# Interface edits to an antibody Fv against a Bacillaceae receiver domain

The starting design is an antibody Fv that sits across two helices and the neighbouring loops of its target, a cyclic-phosphate processing receiver domain-containing protein from Bacillaceae. All structures and effects on binding are a prediction model's estimates, and none has been measured.

Target: MEKISVFLDDIREAPDGYVLAETMDECLNLLKNFEIEHLSLDHDLLNNTRNGTMLVEIMVSEKLFANRITIHSANSVRLRECTIP

Starting design: VH: EVQLQESGPSLVKPSQTLSLTCSVTGDSVTSNYWSWIRKFPGNKLEYMGYISSSGSTDYHPSLKSRISITRDTSKNQYYLQLNSVTTEDTATYYCASRRVHVWGAGTTVTVSS VL: DIVLTQSPATLSVTPGDSVSLSCRASQSIKANLHWYQQKSHESPRLLIKYASMRASGIPSRFSGSGSGTDFTLSINSVETEDFGMYFCQQSTNDLHTFGGGTKLEIK

The two are predicted to dock like this:
């Protein structure tokens, strides 16, 4: 059964094939309503310890899992530089 | 795979409590979100509420004063109680998995004297 | 409550015809719109999730489109097993709501 992939970001557009969640409430709602293949979380939300901790804490307590969870950054240039082996 | 089966009475008298059971196989009742949904005569569907993995509940505002959704983890079942029923509660009742969109076959309940 | 209005209420077609079913939301729900099929004496079956994503095992003749308030379920070349009821459902918050349904029947 094919799952959905979610991109949590309040500023950027989601990649092709991703469902955009613009808020943590929207992201939580998608987690409650679908099984998730990939969940990509905005790094800025994790830098806010209250917001990032709240989402992850709810996910653990409610068993709201995704097959893969990654963190994406506002600085795409820095990401390119970090991918050099 | 997830399978759901409703059980309970098919006839309930007005003012009594309607009690239904959903038996869950292929998943744990503590590992998902579990819903009750009903279909009225005339094919109108109403989302009644759910019980979460942690046992938290959320209910349709129009039902909040008389609905209760509970579970029994040892039997892997969850339950609907609807108090003070009237003939307007006559419907087919479904249990459903919220996250994988699997529904039971439904059980028809008539509220009549 | 977010109200979903489905049209038409009944759609009479011959197998092989292509059809479109409409679902309109009373406020924007982005792409939080799902389509179910329900045949007589059967459980509802998920066809399309999140406006346009076919559920596992659903034939490619079913497709969904739209966002915001206007949504369409399309069935290319209706087959005899496709007759029955079609419901839209929204999931933007904890209170899911359903459309009134479209009955797809043989002409």
């Amino acid at each position: 059964m094919e799952k959905i992939s979610v991109f949590l970001d309040d500023i950027r557009e989601a990649p092709d094939g991703y469902v955009l969640a613009e808020t943590m409430d929207e992201c939580l709602n998608l987690l409650k309503n679908f099984e998730i293949e990939h969940l990509s979380l905005d790094h800025d939300l994790l830098n806010n310890t209250r917001n990032g901790t709240m989402l992850v804490e709810i996910m653990v307590s409610e068993k709201l899992f995704a097959n893969r969870i990654t963190i994406h950054s506002a600085n795409s240039v820095r990401l390119r530089e970090c991918t050099i082996p | 795979e997830v399978q759901l089966q409703e059980s309970g009475p098919s006839l309930v008298k007005p003012s009594q409590t309607l009690s239904l059971t959903c038996s869950v196989t292929g998943d744990s009742v503590t590992s998902n979100y579990w819903s009750w949904i009903r279909k009225f005569p005339g094919n109108k569907l109403e989302y009644m509420g759910y019980i979460s993995s942690s046992g938290s509940t959320d209910y349709h505002p129009s039902l909040k004063s008389r609905i209760s959704i509970t579970r029994d983890t040892s039997k892997n079942q969850y339950y609907l109680q609807l108090n003070s029923v009237t003939t307007e509660d006559t419907a087919t009742y479904y249990c459903a998995s919220r996250r994988v969109h699997v529904w039971g076959a439904g059980t028809t309940v008539t509220v009549s004297s | 409550d977010i109200v979903l209005t489905q049209s038409p209420a009944t759609l009479s077609v011959t197998p092989g015809d292509s059809v479109s079913l409409s679902c309109r939301a009373s406020q924007s729900i982005k792409a939080n719109l799902h389509w179910y099929q329900q045949k007589s004496h059967e459980s509802p079956r998920l066809l399309i999730k999140y406006a346009s994503m076919r559920a596992s095992g659903i034939p490619s003749r079913f497709s969904g489109s739209g966002s915001g308030t206007d949504f369409t379920l399309s069935i290319n070349s209706v087959e005899t097993e496709d007759f029955g009821m079609y419901f839209c459902q929204q999931s933007t918050n904890d209170l899911h709501t359903f459309g009134g349904g479209t009955k797809l029947e043989i002409k």

Numbering is sequential along each chain. Binder residues are marked heavy or light, and all others belong to the target. Heavy CDR-H1 and CDR-H2 surround Glu62, CDR-H3 lies along Leu31 to Glu35, and the light chain covers Ile4, Val19, Leu30 and Phe34. Each variant is made from, and compared with, the best design so far, called the incumbent.

## 1. Heavy V100S + light K30G + light T92S + light D94E

Heavy Val100 packs against Glu35, and light Lys30 forms salt bridges with Glu22 and Glu26. Light Thr92 and Asp94 graze Asn29 and Lys32, respectively. The variant is inferior by the score and has no reliable pose. Losing the salt bridges is a plausible cause, though the edits cannot be separated.

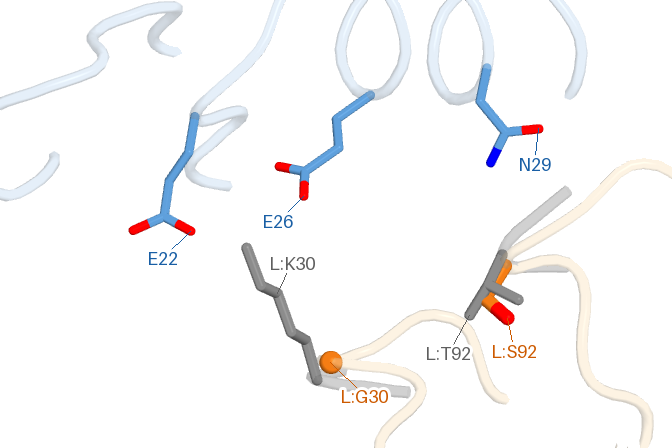
Light K30G + light T92S overlaid on the earlier pose near Glu22, Glu26 and Asn29, with old side chains gray, new ones orange and target residues blue. Throughout, dashed lines are the polar contacts of just the one model drawn; only those that persist from model to model count as bonds in the text.

## 2. Heavy Y33R + light K30Y

Heavy Tyr33 rests against Lys32 and Leu64 and hydrogen-bonds to Glu62, while light Lys30 pairs with its glutamates. The score marks this variant as far inferior, and its placement is uncertain. Arginine may be repelled by Lys32, and tyrosine cannot supply the lysine's charge.

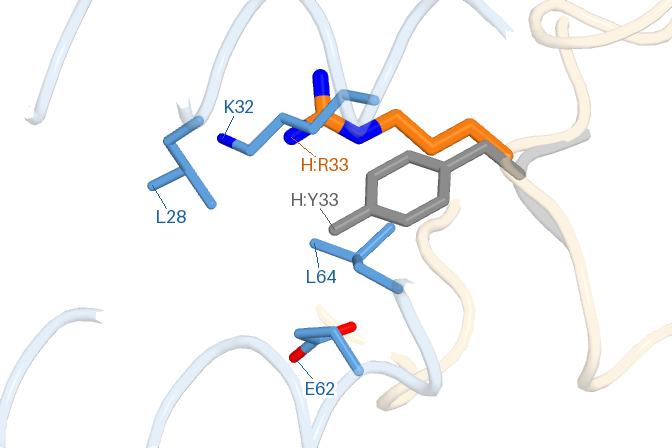
Heavy Y33R overlaid on the earlier pose near Lys32, Glu62 and Leu64.

## 3. Heavy V100F + light S91G

Heavy Val100 touches Glu35, and the light Ser91 backbone hydrogen-bonds to Asn29 and Asn33. The result is far inferior, with no dependable pose. Phenylalanine may crowd Glu35, or glycine may loosen CDR-L3.

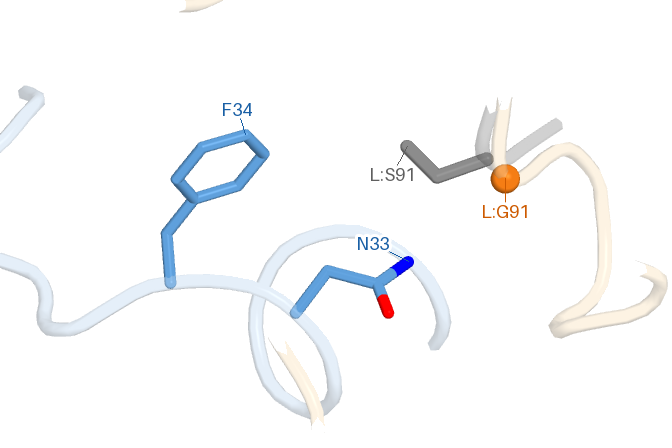
Light S91G overlaid on the earlier pose near Asn33 and Phe34.

## 4. Heavy S52H + light S56L

Heavy Ser52 hydrogen-bonds to Glu62, and light Ser56 lies against Met1. By the score the pair is far inferior, and the model cannot place it confidently. Both replacements are bulkier, and histidine may not fit among the serines around Glu62.

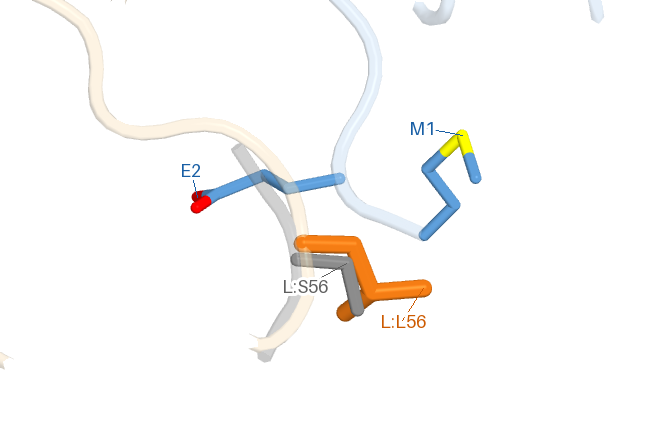
Light S56L overlaid on the earlier pose near Met1 and Glu2.

## 5. Light Y50I + light S91D

Light Tyr50 covers Val19 and Leu30, and light Ser91 bonds through its backbone to Asn29 and Asn33. The variant is about level with the incumbent, which stays. In a different pose, light Ile50 meets Glu26 and Leu30, while light Asp91 has no stable contact. The tie therefore says little about their fit in the original arrangement.

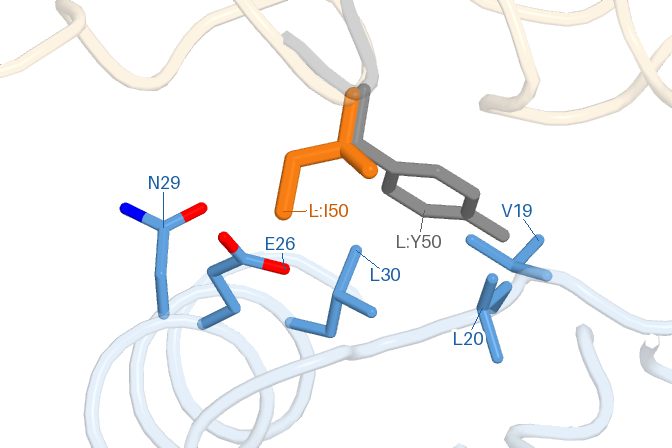
Light Y50I near Val19, Glu26 and Leu30, with the old binder overlaid on the new pose.

## 6. Heavy V100S + light T92V

Heavy Val100 presents a nonpolar side chain to Glu35, and light Thr92 just reaches Asn29. This variant is superior by the score, and both edits are carried forward. Heavy Ser100 hydrogen-bonds to Glu35, while light Val92 still only brushes Asn29. Heavy Tyr33 and Ser53 gain contacts with Glu62. A hydroxyl probably suits the carboxylate better than valine does, although neither edit is tested alone.

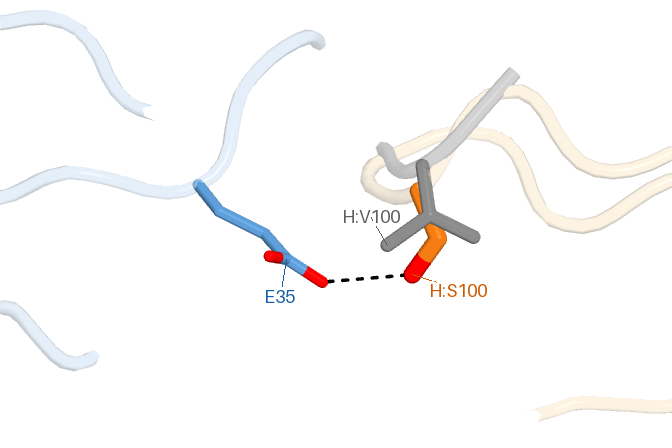
Heavy V100S beside Glu35.

## 7. Heavy Y33F + heavy S52T + heavy R99E + heavy S100T

Heavy Tyr33 and Ser52 contact Glu62, and heavy Ser100 bonds to Glu35. Heavy Arg99 hydrogen-bonds to the backbone of Leu31, Phe34 and Glu35 and packs against Lys32 and Leu64. The combination scores as far inferior and yields no reliable pose. Charge reversal is the leading suspect, since glutamate cannot donate arginine's side-chain hydrogen bonds and would lie near Glu35.

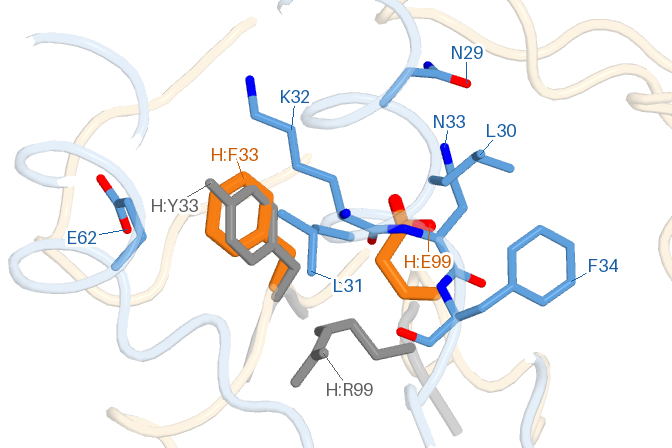
Heavy R99E + heavy Y33F overlaid on the earlier pose near Leu31, Lys32, Phe34 and Glu62.

## 8. Heavy S53R + heavy H101T

Heavy Ser53 bonds to and packs against Glu62. Heavy His101 bonds to the Asn33 backbone and leans on Phe34. A far inferior score follows, with the placement unresolved. Threonine may be too short to replace the histidine ring in either role.

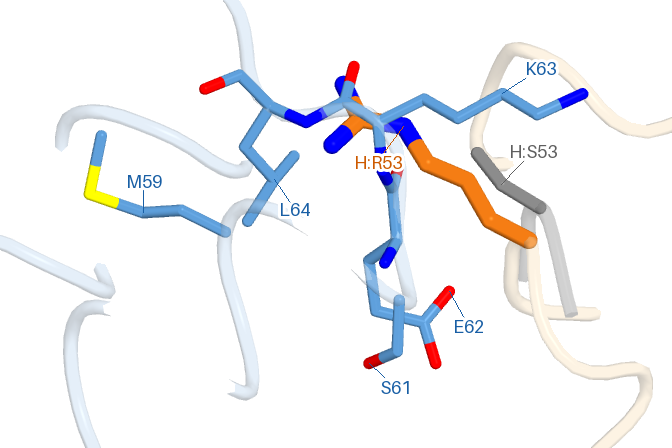
Heavy S53R overlaid on the earlier pose near Ser61, Glu62 and Lys63.

## 9. Heavy Y33D + heavy S100T

Heavy Tyr33 spans Lys32, Glu62 and Leu64, and heavy Ser100 bonds to Glu35. The variant is far inferior and lacks a trustworthy pose. Aspartate gives up the ring and puts negative charge near Glu62, although the added methyl of threonine may also matter.

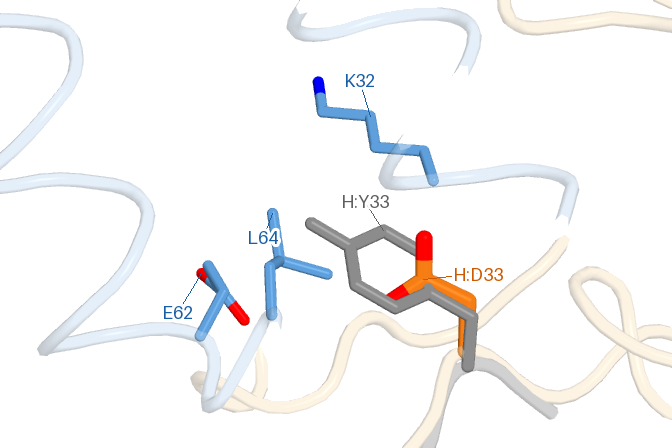
Heavy Y33D overlaid on the earlier pose near Lys32, Glu62 and Leu64.

## 10. Heavy S53Y + heavy S54G

Both heavy serines hydrogen-bond to Glu62. The score is essentially unchanged, and the incumbent stands. Heavy Tyr53 bonds to the Ser61 backbone and packs against Glu62 and Lys63, while heavy Gly54 makes no lasting contact. The new packing may offset these lost bonds, along with the Glu62 contacts that heavy Tyr33 and Ser52 give up.

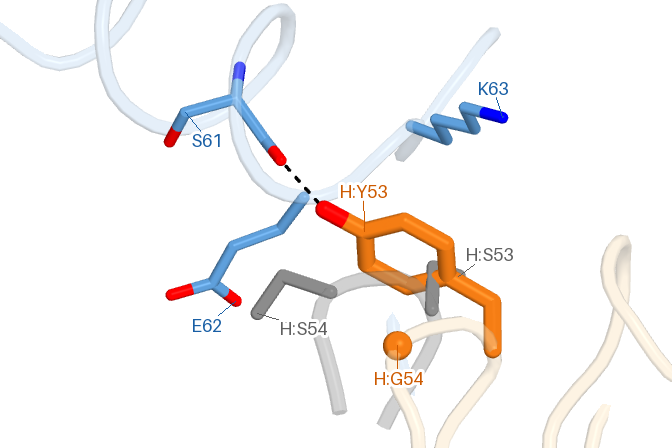
Heavy S53Y + heavy S54G beside Ser61, Glu62 and Lys63.

## 11. Heavy S53R + light K49I

Heavy Ser53 engages Glu62, and framework residue light Lys49 lies against Glu2, Ile4 and Phe34. The variant ties with the incumbent and is not kept. Heavy Arg53 turns to Lys63, bonding to its backbone, and light Ile49 preserves the lysine's packing. Light Asp94 gains a salt bridge to Lys32, while heavy Ser100 loses its bond to Glu35. Arginine is tolerated here, which points toward heavy H101T as the problem in variant 8.

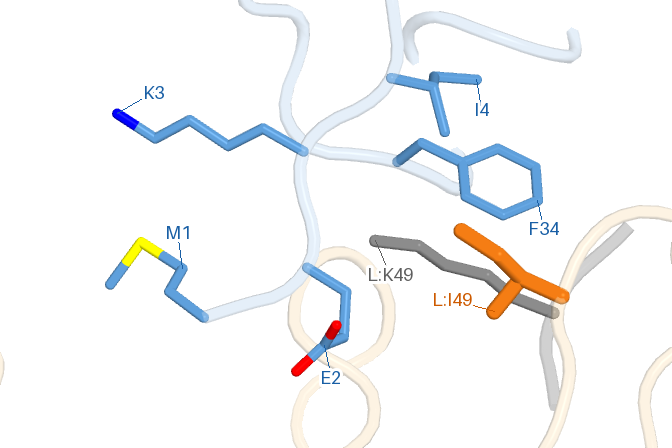
Light K49I beside Glu2, Ile4 and Phe34.

## 12. Heavy S53R + light S56E

Heavy Ser53 bonds to Glu62, and light Ser56 skims Met1 and Glu2. By the score, this pairing is far inferior. The pose shifts, bringing heavy Arg53 near the like-charged Arg12 and leaving light Glu56 without a stable partner. Given variant 11, repulsion between light Glu56 and Glu2 is a plausible trigger.

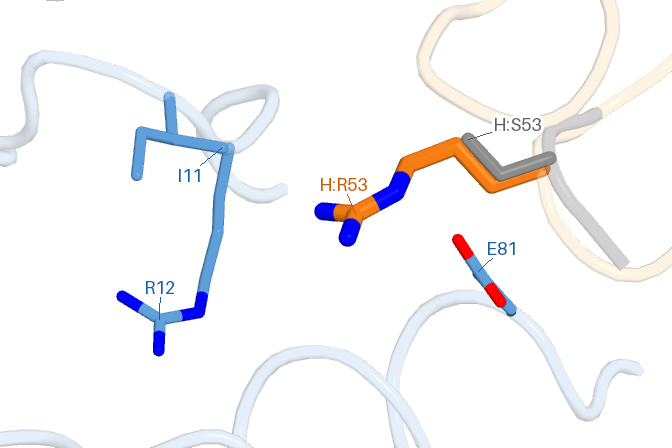
Heavy S53R near Ile11, Arg12 and Glu81, with the old binder overlaid on the new pose.

## 13. Heavy Y33F + heavy S53R + heavy S100W + light Y50G

Heavy Tyr33 and Ser53 meet Glu62, heavy Ser100 bonds to Glu35, and light Tyr50 covers Val19 and Leu30. The outcome is far inferior, with no credible placement. Tryptophan may crowd Glu35 while glycine uncovers the hydrophobic patch, but no single edit can be blamed.

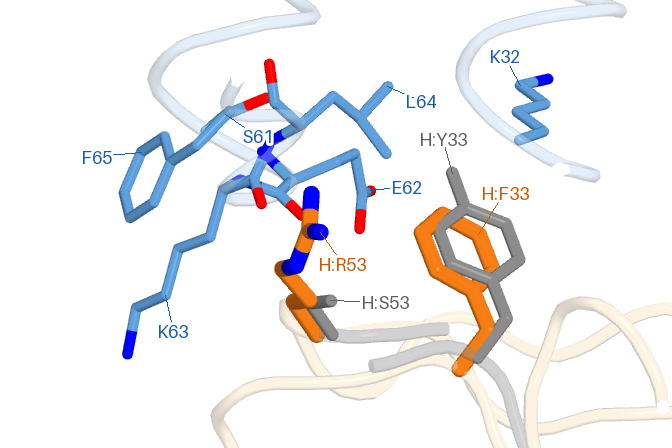
Heavy Y33F + heavy S53R overlaid on the earlier pose near Lys32, Glu62, Lys63 and Leu64.

## 14. Heavy S53T + light R54G + light A55V + light S91K

Heavy Ser53 bonds to Glu62 and light Ser91 to Asn29, whereas light Arg54 and Ala55 have no regular partner. The variant scores about the same and is set aside. Heavy Thr53 still bonds to Glu62, light Val55 packs against Glu2, and light Lys91 reaches Asn33 and Phe34. Contacts with Glu62 lost by heavy Tyr33, Ser52 and Ser54 may cancel the gains.

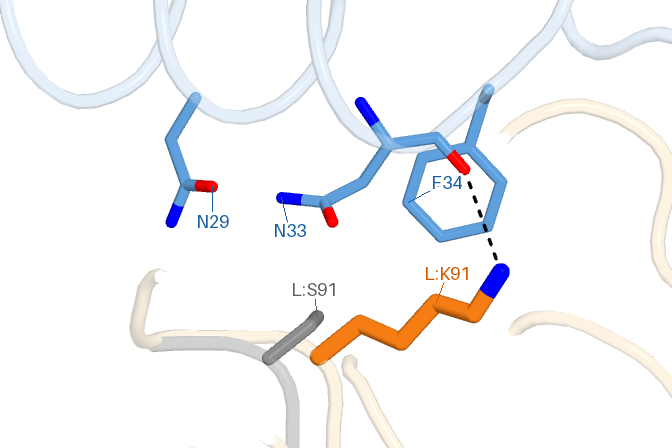
Light S91K beside Asn29, Asn33 and Phe34.

## 15. Light Y50H + light N93Q

Light Tyr50 packs against Val19 and Leu30, and light Asn93 has no persistent contact. The score finds this variant superior, making it the incumbent. Light His50 retains only Val19, and light Gln93 remains unengaged. Elsewhere, the light Val92 backbone gains a bond to Asn29, while heavy Asp27 approaches the like-charged Glu35. These contacts do not clearly explain the gain.

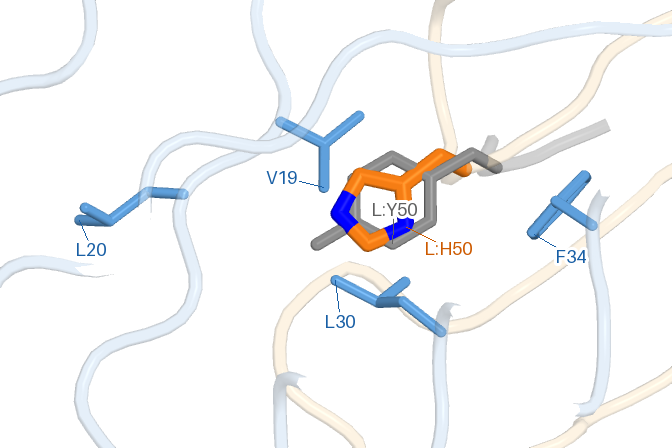
Light Y50H near Val19, Leu30 and Phe34.

## 16. Heavy R98Y + heavy R99K

Heavy Arg98 bonds to Asn33 and the Lys32 backbone, while heavy Arg99 bonds to the backbone of Leu31, Phe34, Glu35 and Phe65. The variant proves far inferior, and no pose is well supported. Charge alone may not suffice, since lysine lacks arginine's planar array of donors, but losing heavy Arg98 could also account for the result.

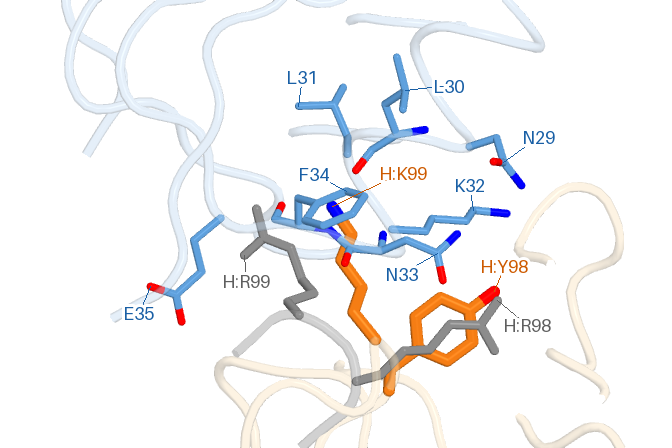
Heavy R99K + heavy R98Y overlaid on the earlier pose along Leu31 to Glu35.

## 17. Light M53I + light S91T

Light Met53 packs against Val19, and light Ser91 touches Asn33 while its backbone bonds to Asn29. The score barely moves, so the incumbent remains. Light Ile53 only grazes Val19, and light Thr91 reproduces the serine's contacts, consistent with a conservative exchange.

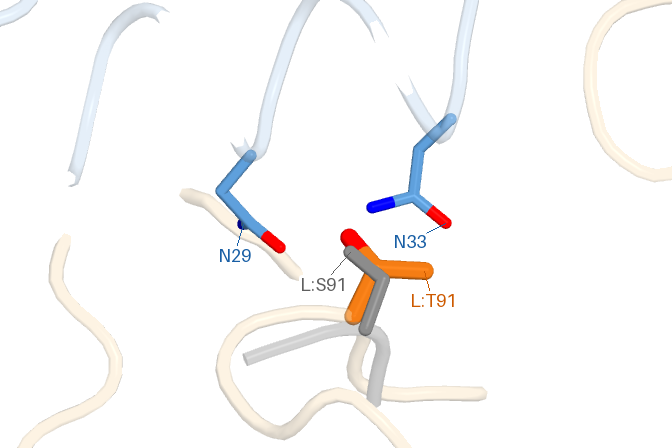
Light S91T beside Asn29 and Asn33.

## 18. Heavy S31N + light A31K + light S91T + light D94E

Heavy Ser31 and light Asp94 only just reach Lys63 and Lys32, respectively. Light Ala31 has no stable contact, and light Ser91 meets Asn29 and Asn33. The variant is superior by the score, and all its edits are kept. Heavy Asn31 hydrogen-bonds to Lys63, and light Glu94 forms a salt bridge with Lys32. Light Lys31 stays unengaged, and light Thr91 keeps the old contacts. Light His50 gains Ile4 and Phe34, and heavy Asp27 no longer sits close to Glu35, though light Val92 loses its bond. Longer reach toward the target's lysines plausibly helps, but the credit cannot be divided.

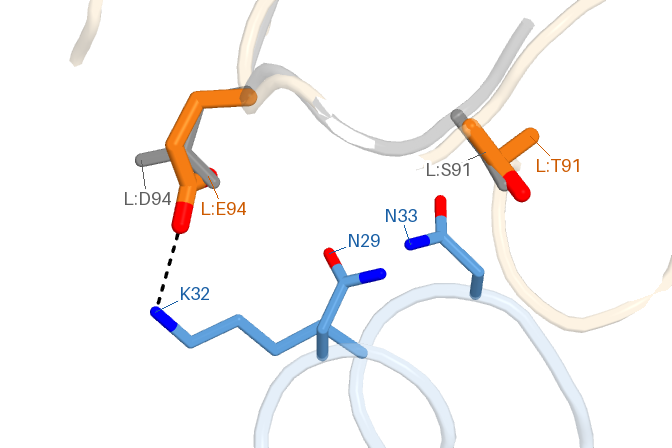
Light S91T + light D94E beside Asn29, Lys32 and Asn33.

## The final design

Variant 18 is the best overall, far superior to the start by the score, with a confidently predicted interface. It carries heavy S31N + V100S and light A31K + Y50H + S91T + T92V + N93Q + D94E.

Final design: VH: EVQLQESGPSLVKPSQTLSLTCSVTGDSVTNNYWSWIRKFPGNKLEYMGYISSSGSTDYHPSLKSRISITRDTSKNQYYLQLNSVTTEDTATYYCASRRSHVWGAGTTVTVSS VL: DIVLTQSPATLSVTPGDSVSLSCRASQSIKKNLHWYQQKSHESPRLLIKHASMRASGIPSRFSGSGSGTDFTLSINSVETEDFGMYFCQQTVQELHTFGGGTKLEIK

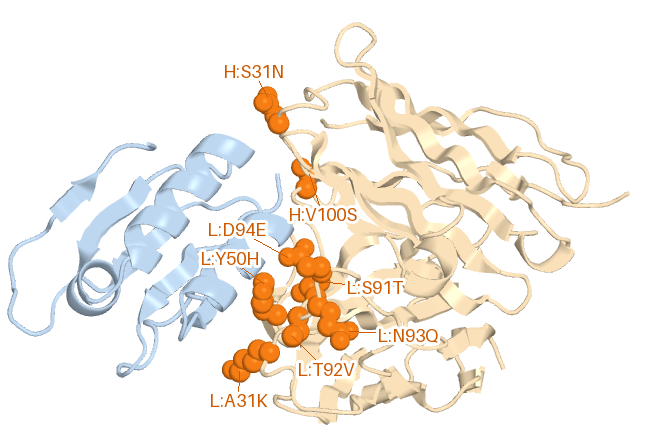
The final complex, with the target pale blue, the binder pale orange and side chains that differ from the start as orange spheres.

## What this target wants

The predictions favor a core of heavy Arg98, Arg99 and His101 donating hydrogen bonds along Leu31 to Phe34, with heavy Tyr33 across Lys32, Glu62 and Leu64. Every variant altering one of these is far inferior, though always in company with other edits. Small hydroxyl side chains suit heavy 52 beside Glu62 and heavy 100 beside Glu35.

Around this core, the predictions favor complementary polar groups: light Lys30 for Glu22 and Glu26, light Glu94 for Lys32, and heavy Asn31 for Lys63. Light His50 covers the hydrophobic patch of Ile4, Val19, Leu30 and Phe34, while heavy 53 and light 91 accept varied side chains.

The changes to avoid, on these predictions, are acids at heavy 33, heavy 99 or light 56, bulky rings at heavy 52 or 100, and removal of the positive charge at light 30.